Researcher: Which surface of the target does this minibinder cover?

Modeller: The target is a bacterial Smr domain-containing protein, and the binder lies across a patch of helix and loop where exposed hydrophobic side chains sit among charged ones. Every structure and effect on binding here is computed, not measured.

Researcher: The target sequence is: MDLVVVNLEDGRPTRDMAIRRMIFELNRARAGQAKVVKLIHGYGSSGVGGVLRIAVRKELERMKKRGLIKLYVPGENFEIFSPDTIKMLDNCNALRSDRDLGRFNNGITLVLL

The starting binder is: QQPELTPEQQEKQARRGEEMLERLKNGEDADLFTPEIIAMAEDYLGPNDPELLKEIKAAVLAN

Predicted starting complex, target first:
Amino acid sequence: MDLVVVNLEDGRPTRDMAIRRMIFELNRARAGQAKVVKLIHGYGSSGVGGVLRIAVRKELERMKKRGLIKLYVPGENFEIFSPDTIKMLDNCNALRSDRDLGRFNNGITLVLL
Amino acid sequence: QQPELTPEQQEKQARRGEEMLERLKNGEDADLFTPEIIAMAEDYLGPNDPELLKEIKAAVLAN
Repeated sequence: MDLVVVNLEDGRPTRDMAIRRMIFELNRARAGQAKVVKLIHGYGSSGVGGVLRIAVRKELERMKKRGLIKLYVPGENFEIFSPDTIKMLDNCNALRSDRDLGRFNNGITLVLL
Repeated sequence: QQPELTPEQQEKQARRGEEMLERLKNGEDADLFTPEIIAMAEDYLGPNDPELLKEIKAAVLAN
């Protein structure tokens, strides 16, 4: 499977539980030879909004700097005018018809493994 | 029902399109524009910004 979707909000986890699950799921997707992981983390219509988004993106930046992922694209940047988005689309055909493309969805982040 | 793009989102998208065009004119990122990516750009920009689409396609062809 080229694209794996992970809903990090499932089960209403704490920040730390969500990050641990994200790392587990990224490693599992890599072992399964997936190309991209779509992380669903939300962005803040409730009083806890944005906490997961901020924590997820901070950890992804650390992972990118350490070479553990190639890049990540915030959902609000997931559009054809972003070179990083185009790189993802070239690596994962399933994303070319993805419903979130061009929709400025702050509640997701795409990860290229 | 999905919300329409806000004016701020529209301005950001327009700015990104102009930045992409500038990179293409400088010979950058042209290799990212496969026929499928061009087809996606046509679907999006044809009804919304045909002038930008025309410039992007010309810049890609020139590389």

How do I tell their residues apart?

Modeller: The binder has 63 residues, and every target residue we discuss is numbered 76 or higher. Each variant is made from the incumbent, the best design so far, and compared with it.

Researcher: What does Q9L/G17L/L45I do?

Modeller: In the first helix, Q9 rests against the target's F104 and G17 grazes its F81, which L45 contacts from the second helix. The variant is predicted to impair binding. It has no reliable placement on the target, so contacts cannot explain why.

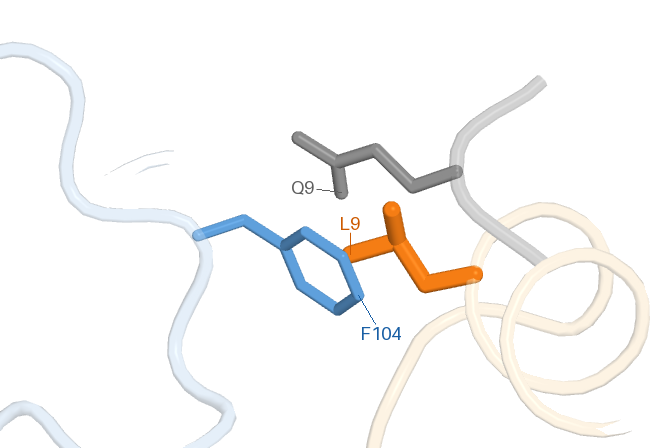
Q9L beside F104, with the old side chain in gray, the new one in orange and target residues in blue. Throughout, dashed lines are the polar contacts of just the one model drawn; only those that persist from model to model count as bonds in the text.

Researcher: And E36L/L45F/L52N?

Modeller: E36, in the second helix, forms a salt bridge with R96, while L45 and the third helix's L52 meet F81. Binding is predicted to be greatly impaired. The pose is uncertain, but losing a charge pair and putting a polar amide beside an aromatic ring could both contribute.

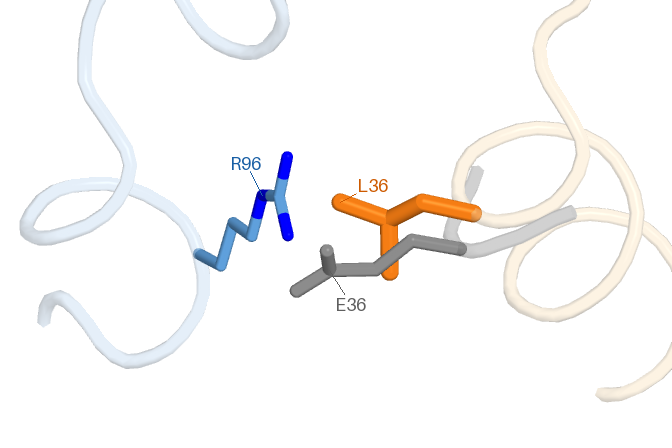
E36L beside the target's R96.

Researcher: What about Q9D/A41V?

Modeller: Q9 lies against F104, and A41, in the second helix, just reaches I80. Predicted binding is essentially unchanged, so the incumbent stays. Both new residues keep those contacts, though R16 no longer rests on E79. This design seems to tolerate modest changes at these two sites.

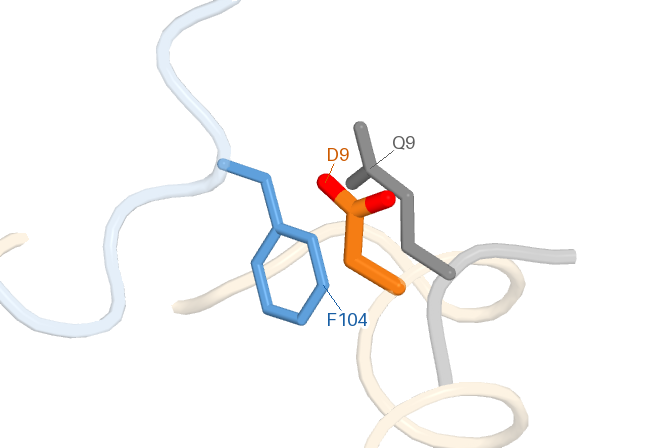
Q9D beside the target's F104.

Researcher: How does L32E/L45P fare?

Modeller: L32, in the loop between the first two helices, covers P83, I86 and K87, and L45 meets F81. The pair is predicted to impair binding, and no dependable pose emerges. Glutamate may suit that largely nonpolar spot poorly, and proline may distort the second helix.

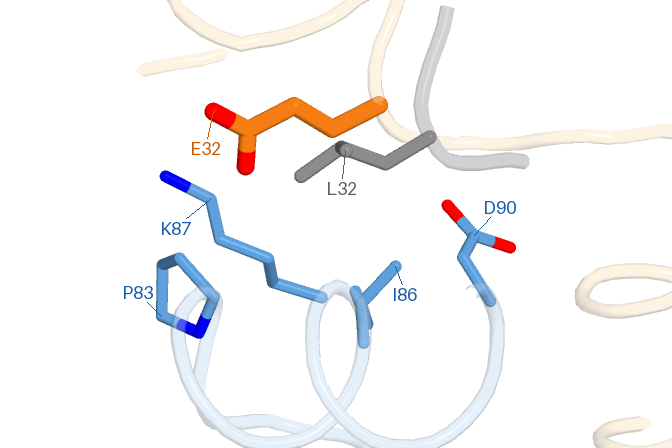
L32E with the target's P83, I86, K87 and D90.

Researcher: And Q2Y/R16I/L32Y?

Modeller: Q2, near the N-terminus, has no steady partner, and L32 sits over P83, I86 and K87. R16, in the first helix, hydrogen-bonds to N77 and the E76 backbone and forms a salt bridge with E79. The prediction is impaired binding. The placement is unclear, but isoleucine cannot make those polar bonds, which is one plausible cause.

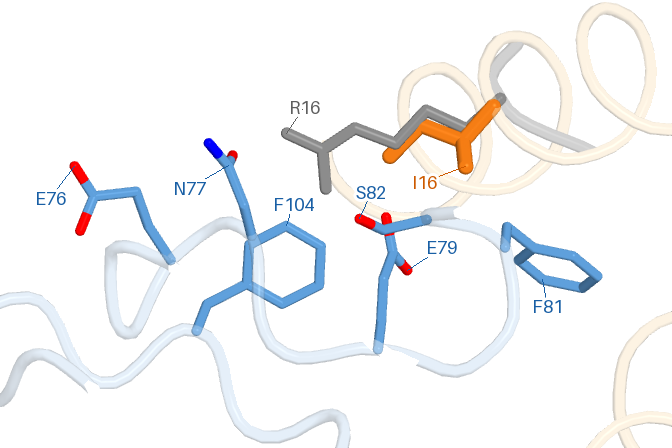
R16I, laid onto the earlier design's pose, near the target's E76, N77 and E79.

Researcher: What happens with R16L/R23F?

Modeller: R16 holds that polar network, and R23, farther along the helix, touches P83. This is predicted to impair binding severely, leaving no trustworthy pose. Losing R16's bonds may again matter, although R23F could share the cost.

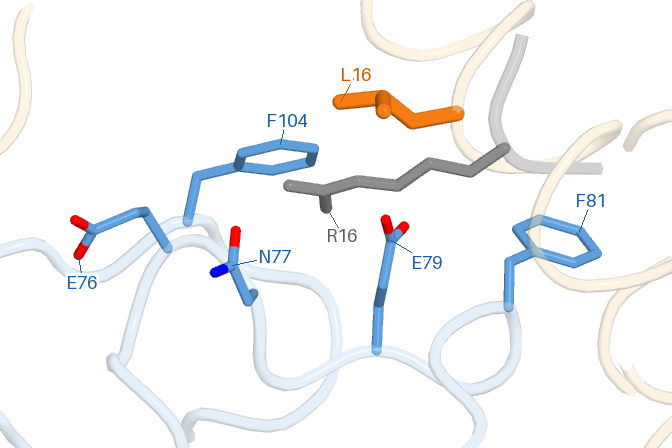
R16L, laid onto the earlier design's pose, near the target's E76, N77 and E79.

Researcher: And Q2A/E36R/I37M?

Modeller: Q2 has no lasting contact, E36 pairs with R96, and neighbouring I37 lies against I86 and L89. The substitutions are predicted to impair binding. A2 brushes R99 and R103, and M37 keeps isoleucine's partners while adding D90. R36 forms a salt bridge and a hydrogen bond with D90, but sits near the positive R96. That repulsion may outweigh the added contacts.

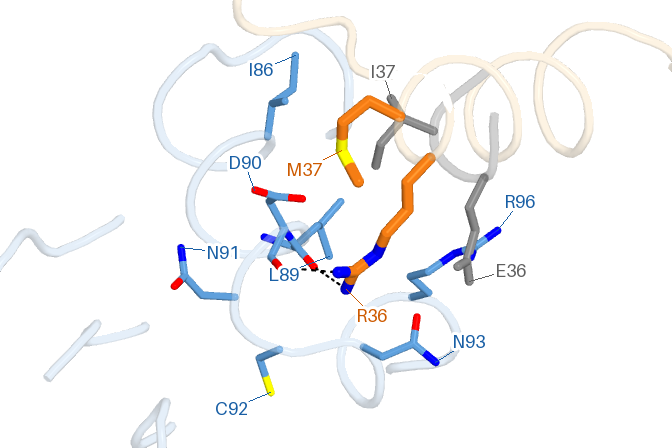
I37M and E36R with the target's I86, L89, D90 and R96.

Researcher: What about R16E/I37L?

Modeller: R16 pairs with E79, and I37 contacts I86 and L89. Predicted binding is sharply impaired. No pose can be trusted, but the charge reversal would put an acid beside E79, probably turning attraction into repulsion.

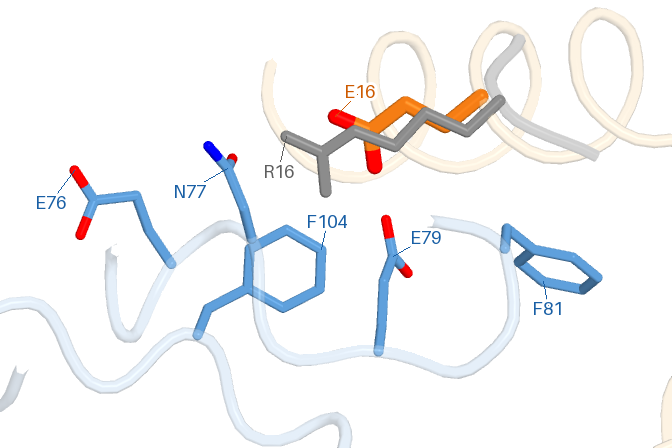
R16E, laid onto the earlier design's pose, near the target's E76, N77 and E79.

Researcher: And F33D/L52P?

Modeller: The loop residue F33 leans on I86, and L52 on F81. A large impairment of binding is predicted, with the binder's position unresolved. Aspartate replaces a hydrophobic ring with a charge, and proline removes a helical backbone hydrogen bond, so both interface and fold may suffer.

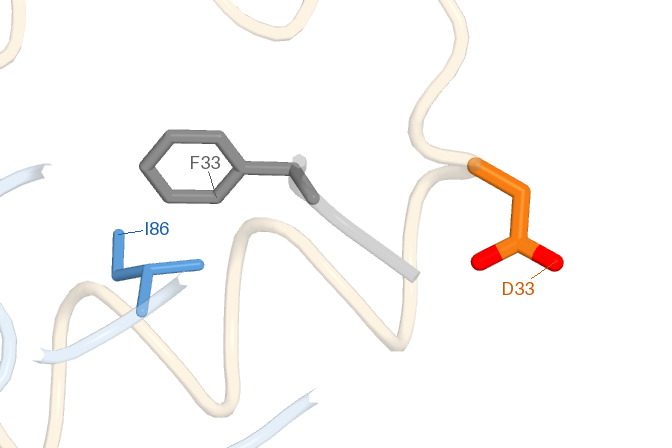
F33D, laid onto the earlier design's pose, beside the target's I86.

Researcher: How about R23A/I37N?

Modeller: R23 touches P83, while I37 meets I86 and L89. These changes are predicted to impair binding strongly. Without a settled pose, I can only infer that asparagine is a poor partner for two aliphatic side chains, or that alanine falls short of P83.

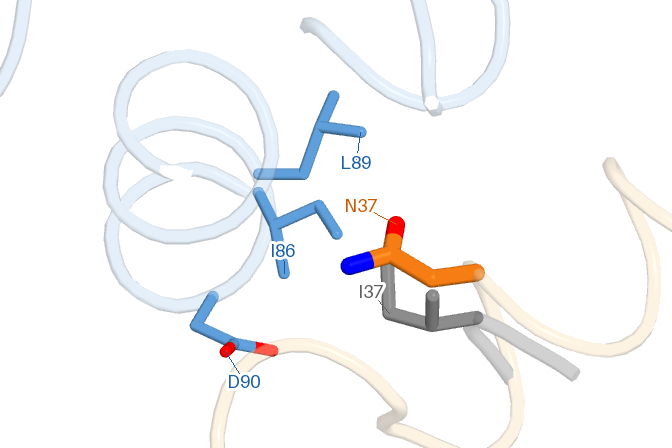
I37N, laid onto the earlier design's pose, with the target's I86, L89 and D90.

Researcher: And Q2I/K12R/L32F?

Modeller: Q2 lacks a regular partner, K12 in the first helix skims F104, and L32 covers P83, I86 and K87. Binding is predicted to be impaired, and the arrangement is uncertain. A ring may fit leucine's place badly, but nothing isolates that substitution.

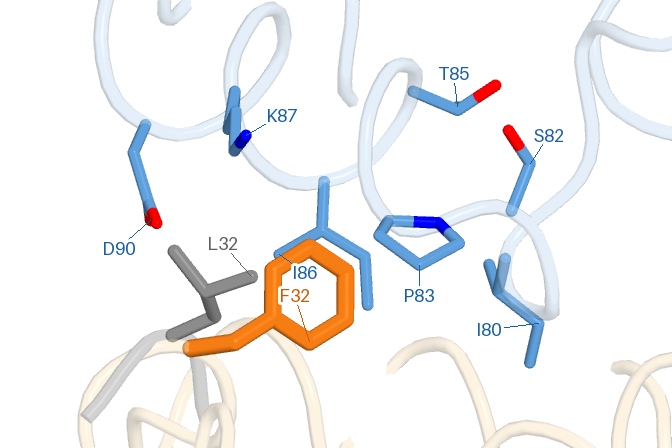
L32F, laid onto the earlier design's pose, near the target's P83, I86 and K87.

Researcher: What does M20R/L32M do?

Modeller: M20 reaches F81 from the first helix, and L32 lies on the target helix bearing I86. The variant is predicted to impair binding. It lacks a convincing pose, though bringing a charge against F81 could be costly.

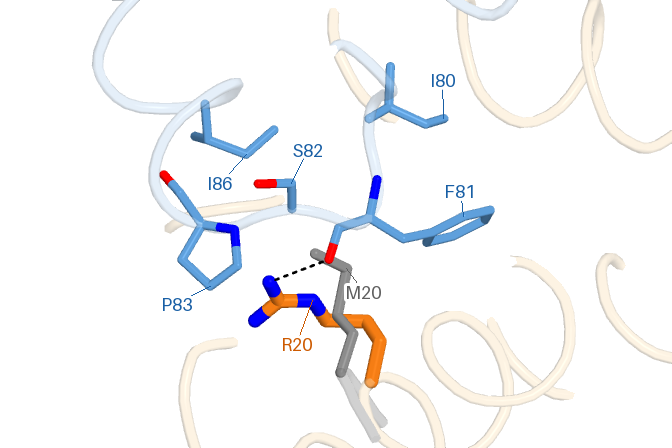
M20R near the target's I80, F81, P83 and I86.

Researcher: And Q1S/L5M/Y44F?

Modeller: In the N-terminal loop, Q1 has no stable contact and L5 touches F104. Y44, in the second helix, lies against I80 and F81. This is predicted to improve binding greatly, and it becomes the incumbent.

F44 now sits against I80 and L101. S1 only brushes R96, and M5 skims G102, R103 and F104. Elsewhere, Q9 gains contact with R103 and a hydrogen bond to its backbone, R16 reaches F104, and E36 eases off R96. Removing tyrosine's hydroxyl may let the ring settle into a nonpolar site, although the three substitutions cannot be credited separately.

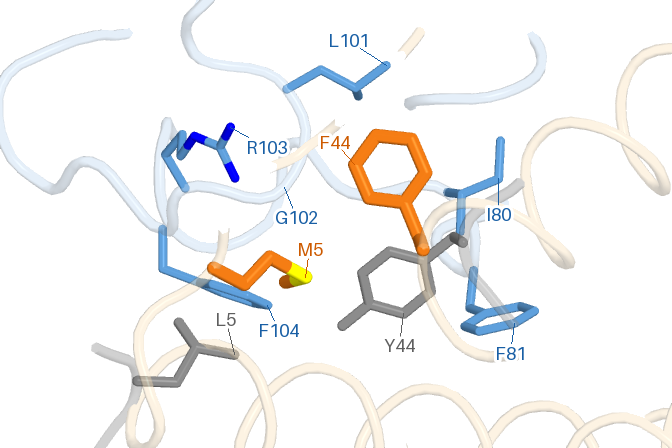
Y44F and L5M with the target's I80, F81 and L101 through F104.

Researcher: From that incumbent, what about R16K/I37A/A41I?

Modeller: R16 bonds with E76, N77 and E79, I37 now contacts I80 and I86, and A41 meets F81. Binding is predicted to be heavily impaired. K16 touches E79 without the polar bonds, A37 scarcely reaches I86, and I41 meets I80 instead. M20, L32 and F33 also lose contacts, while Q2 gains some. Charge alone apparently cannot reproduce arginine's bonding, and the resized hydrophobic residues may disturb the fit.

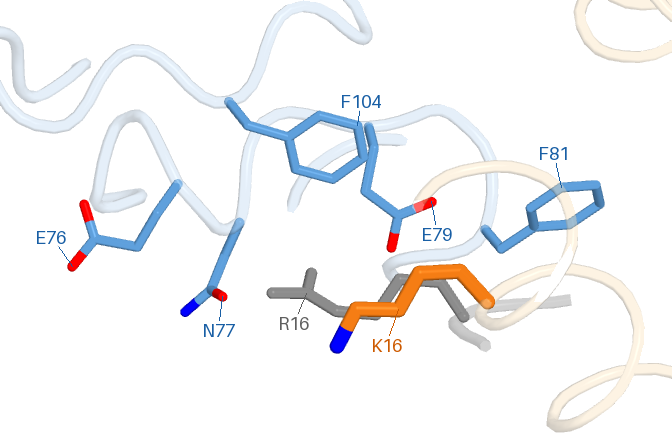
R16K with the target's E76, N77, E79, F81 and F104.

Researcher: And Q9V/R23I/F44I?

Modeller: Q9 bonds to the R103 backbone, R23 grazes P83, and F44 spans I80 and L101. The set is predicted to impair binding greatly, with no clear placement. Valine's side chain cannot hydrogen-bond, and isoleucine may not fill the ring's space.

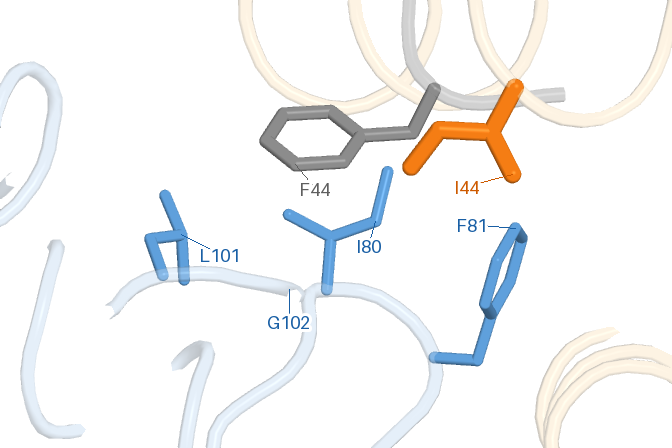
F44I with the target's I80, F81, L101 and G102.

Researcher: How does K12A/E36I/F44I compare?

Modeller: In the incumbent, K12 rests on F104, E36 just reaches R96, and F44 meets I80 and L101. A severe impairment of binding is predicted. A12 loses contact and I44 keeps only I80, although I36 settles against R96 and M5 against F104. The hydrogen bonds from Q9 and R16 to the target backbone disappear. Contact with L101 and F104 may help hold the binder where those bonds can form.

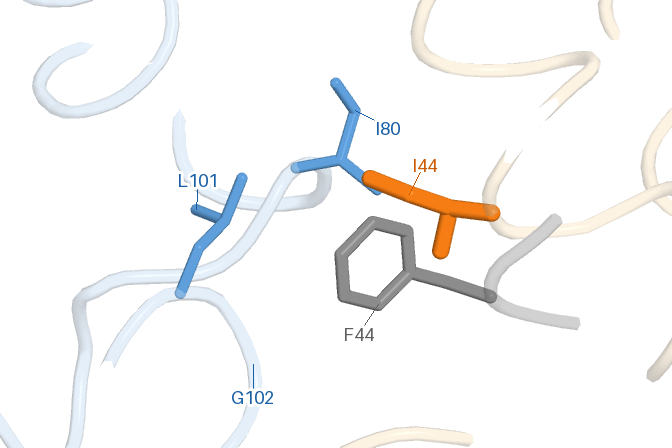
F44I with the target's I80, L101 and G102.

Researcher: And M5P/K12R/A41M?

Modeller: M5 lightly touches G102 through F104, K12 contacts F104, and A41 faces F81. Predicted binding is greatly impaired. P5 meets F104, R12 finds no steady partner, and M41 lies against I80. The same two backbone hydrogen bonds vanish, despite gains that include a bond from T34 to D90. Extra bulk at 41 might shift the binder, though the smaller valine seems tolerated in the starting design.

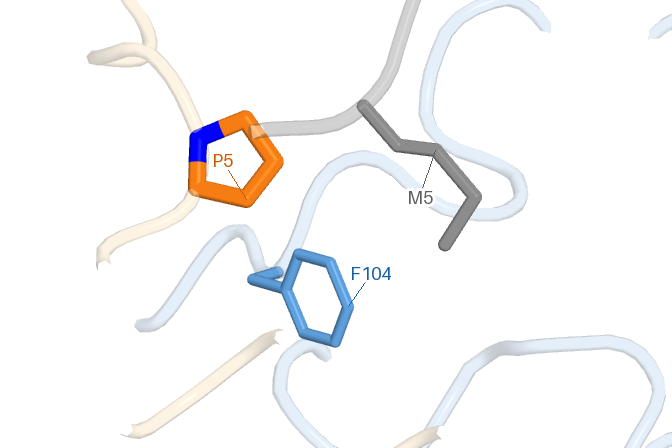
M5P beside the target's F104, with the old binder laid onto the new pose.

Researcher: What about Q9R/Q13M/R16M?

Modeller: All three original residues hydrogen-bond from the first helix: Q9 to R103, Q13 to E79, and R16 to E76 and N77. Q13 also touches F81. The variant is predicted to impair binding sharply. R9 rests on F104, M13 on F81, and M16 on E79 and F81, but their hydrogen bonds and the salt bridge are gone. L32, F33 and I37 lose contacts too. A new bond from K12 to the E76 backbone apparently cannot compensate.

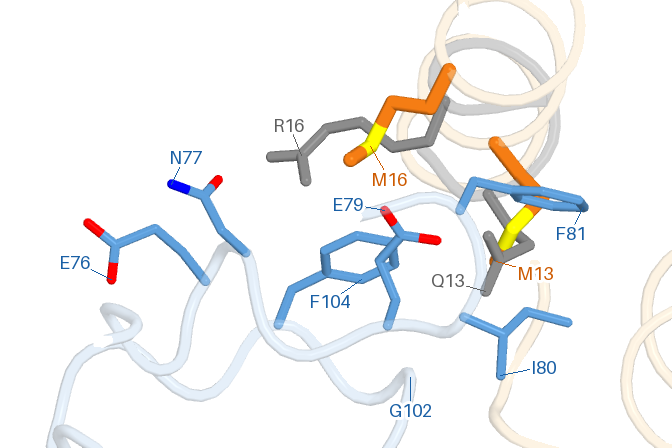
R16M and Q13M near the target's E76, N77, E79 and F81.

Researcher: And E4D/Q13L?

Modeller: E4, in the N-terminal loop, makes a backbone hydrogen bond with R103, while Q13 bonds to E79 and touches F81. The pair is predicted to improve binding and is carried forward. D4 only grazes R103, and L13 keeps the F81 contact, so both hydrogen bonds are lost. Leucine may be a better neighbour for the aromatic ring, but the contacts alone do not explain the gain, and E4D may contribute.

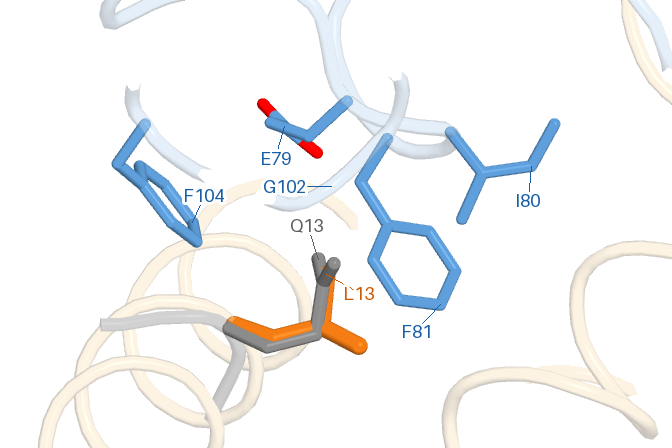
Q13L near the target's E79, I80, F81 and F104.

Researcher: Which design is best overall?

Modeller: That last incumbent, carrying Q1S/E4D/L5M/Q13L/Y44F. It is predicted to bind far better than the start, with a confidently modelled interface. Its sequence is: SQPDMTPEQQEKLARRGEEMLERLKNGEDADLFTPEIIAMAEDFLGPNDPELLKEIKAAVLAN

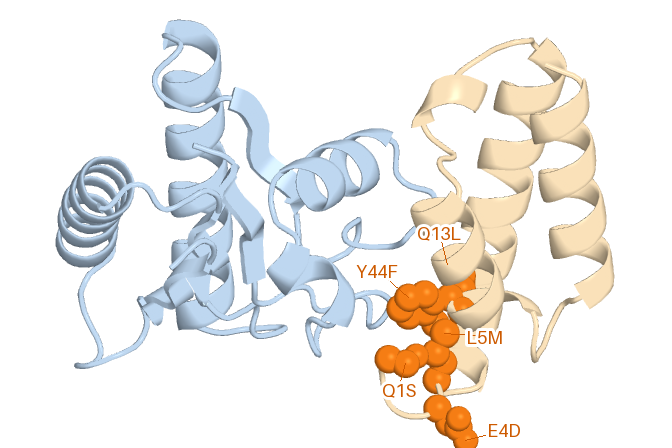
The whole final complex, with the target in pale blue, the binder in pale orange and the side chains that differ from the start as orange spheres.

Researcher: What does this target want from a binder?

Modeller: The predictions favor a broad hydrophobic face with a few well-placed polar bonds. The binder's L13, M20, F33, A41, L45 and I56 surround the target's F81. L32, F33 and I37 cover I86, M40 reaches I80, L89 and R96, and phenylalanine at 44 spans I80 and L101. Alongside them, the favored design has arginine at 16 for E76, N77 and E79, glutamine at 9 for the R103 backbone, and lysine at 12 against F104.

Because the substitutions come in groups, advice on single positions is inference. Still, the predictions argue against replacing R16, putting charged or polar side chains at 20, 32, 33 or 37, and placing proline in the helices. They also disfavor isoleucine at 44, anything larger than valine at 41, and a positive charge at 36 beside the target's R96.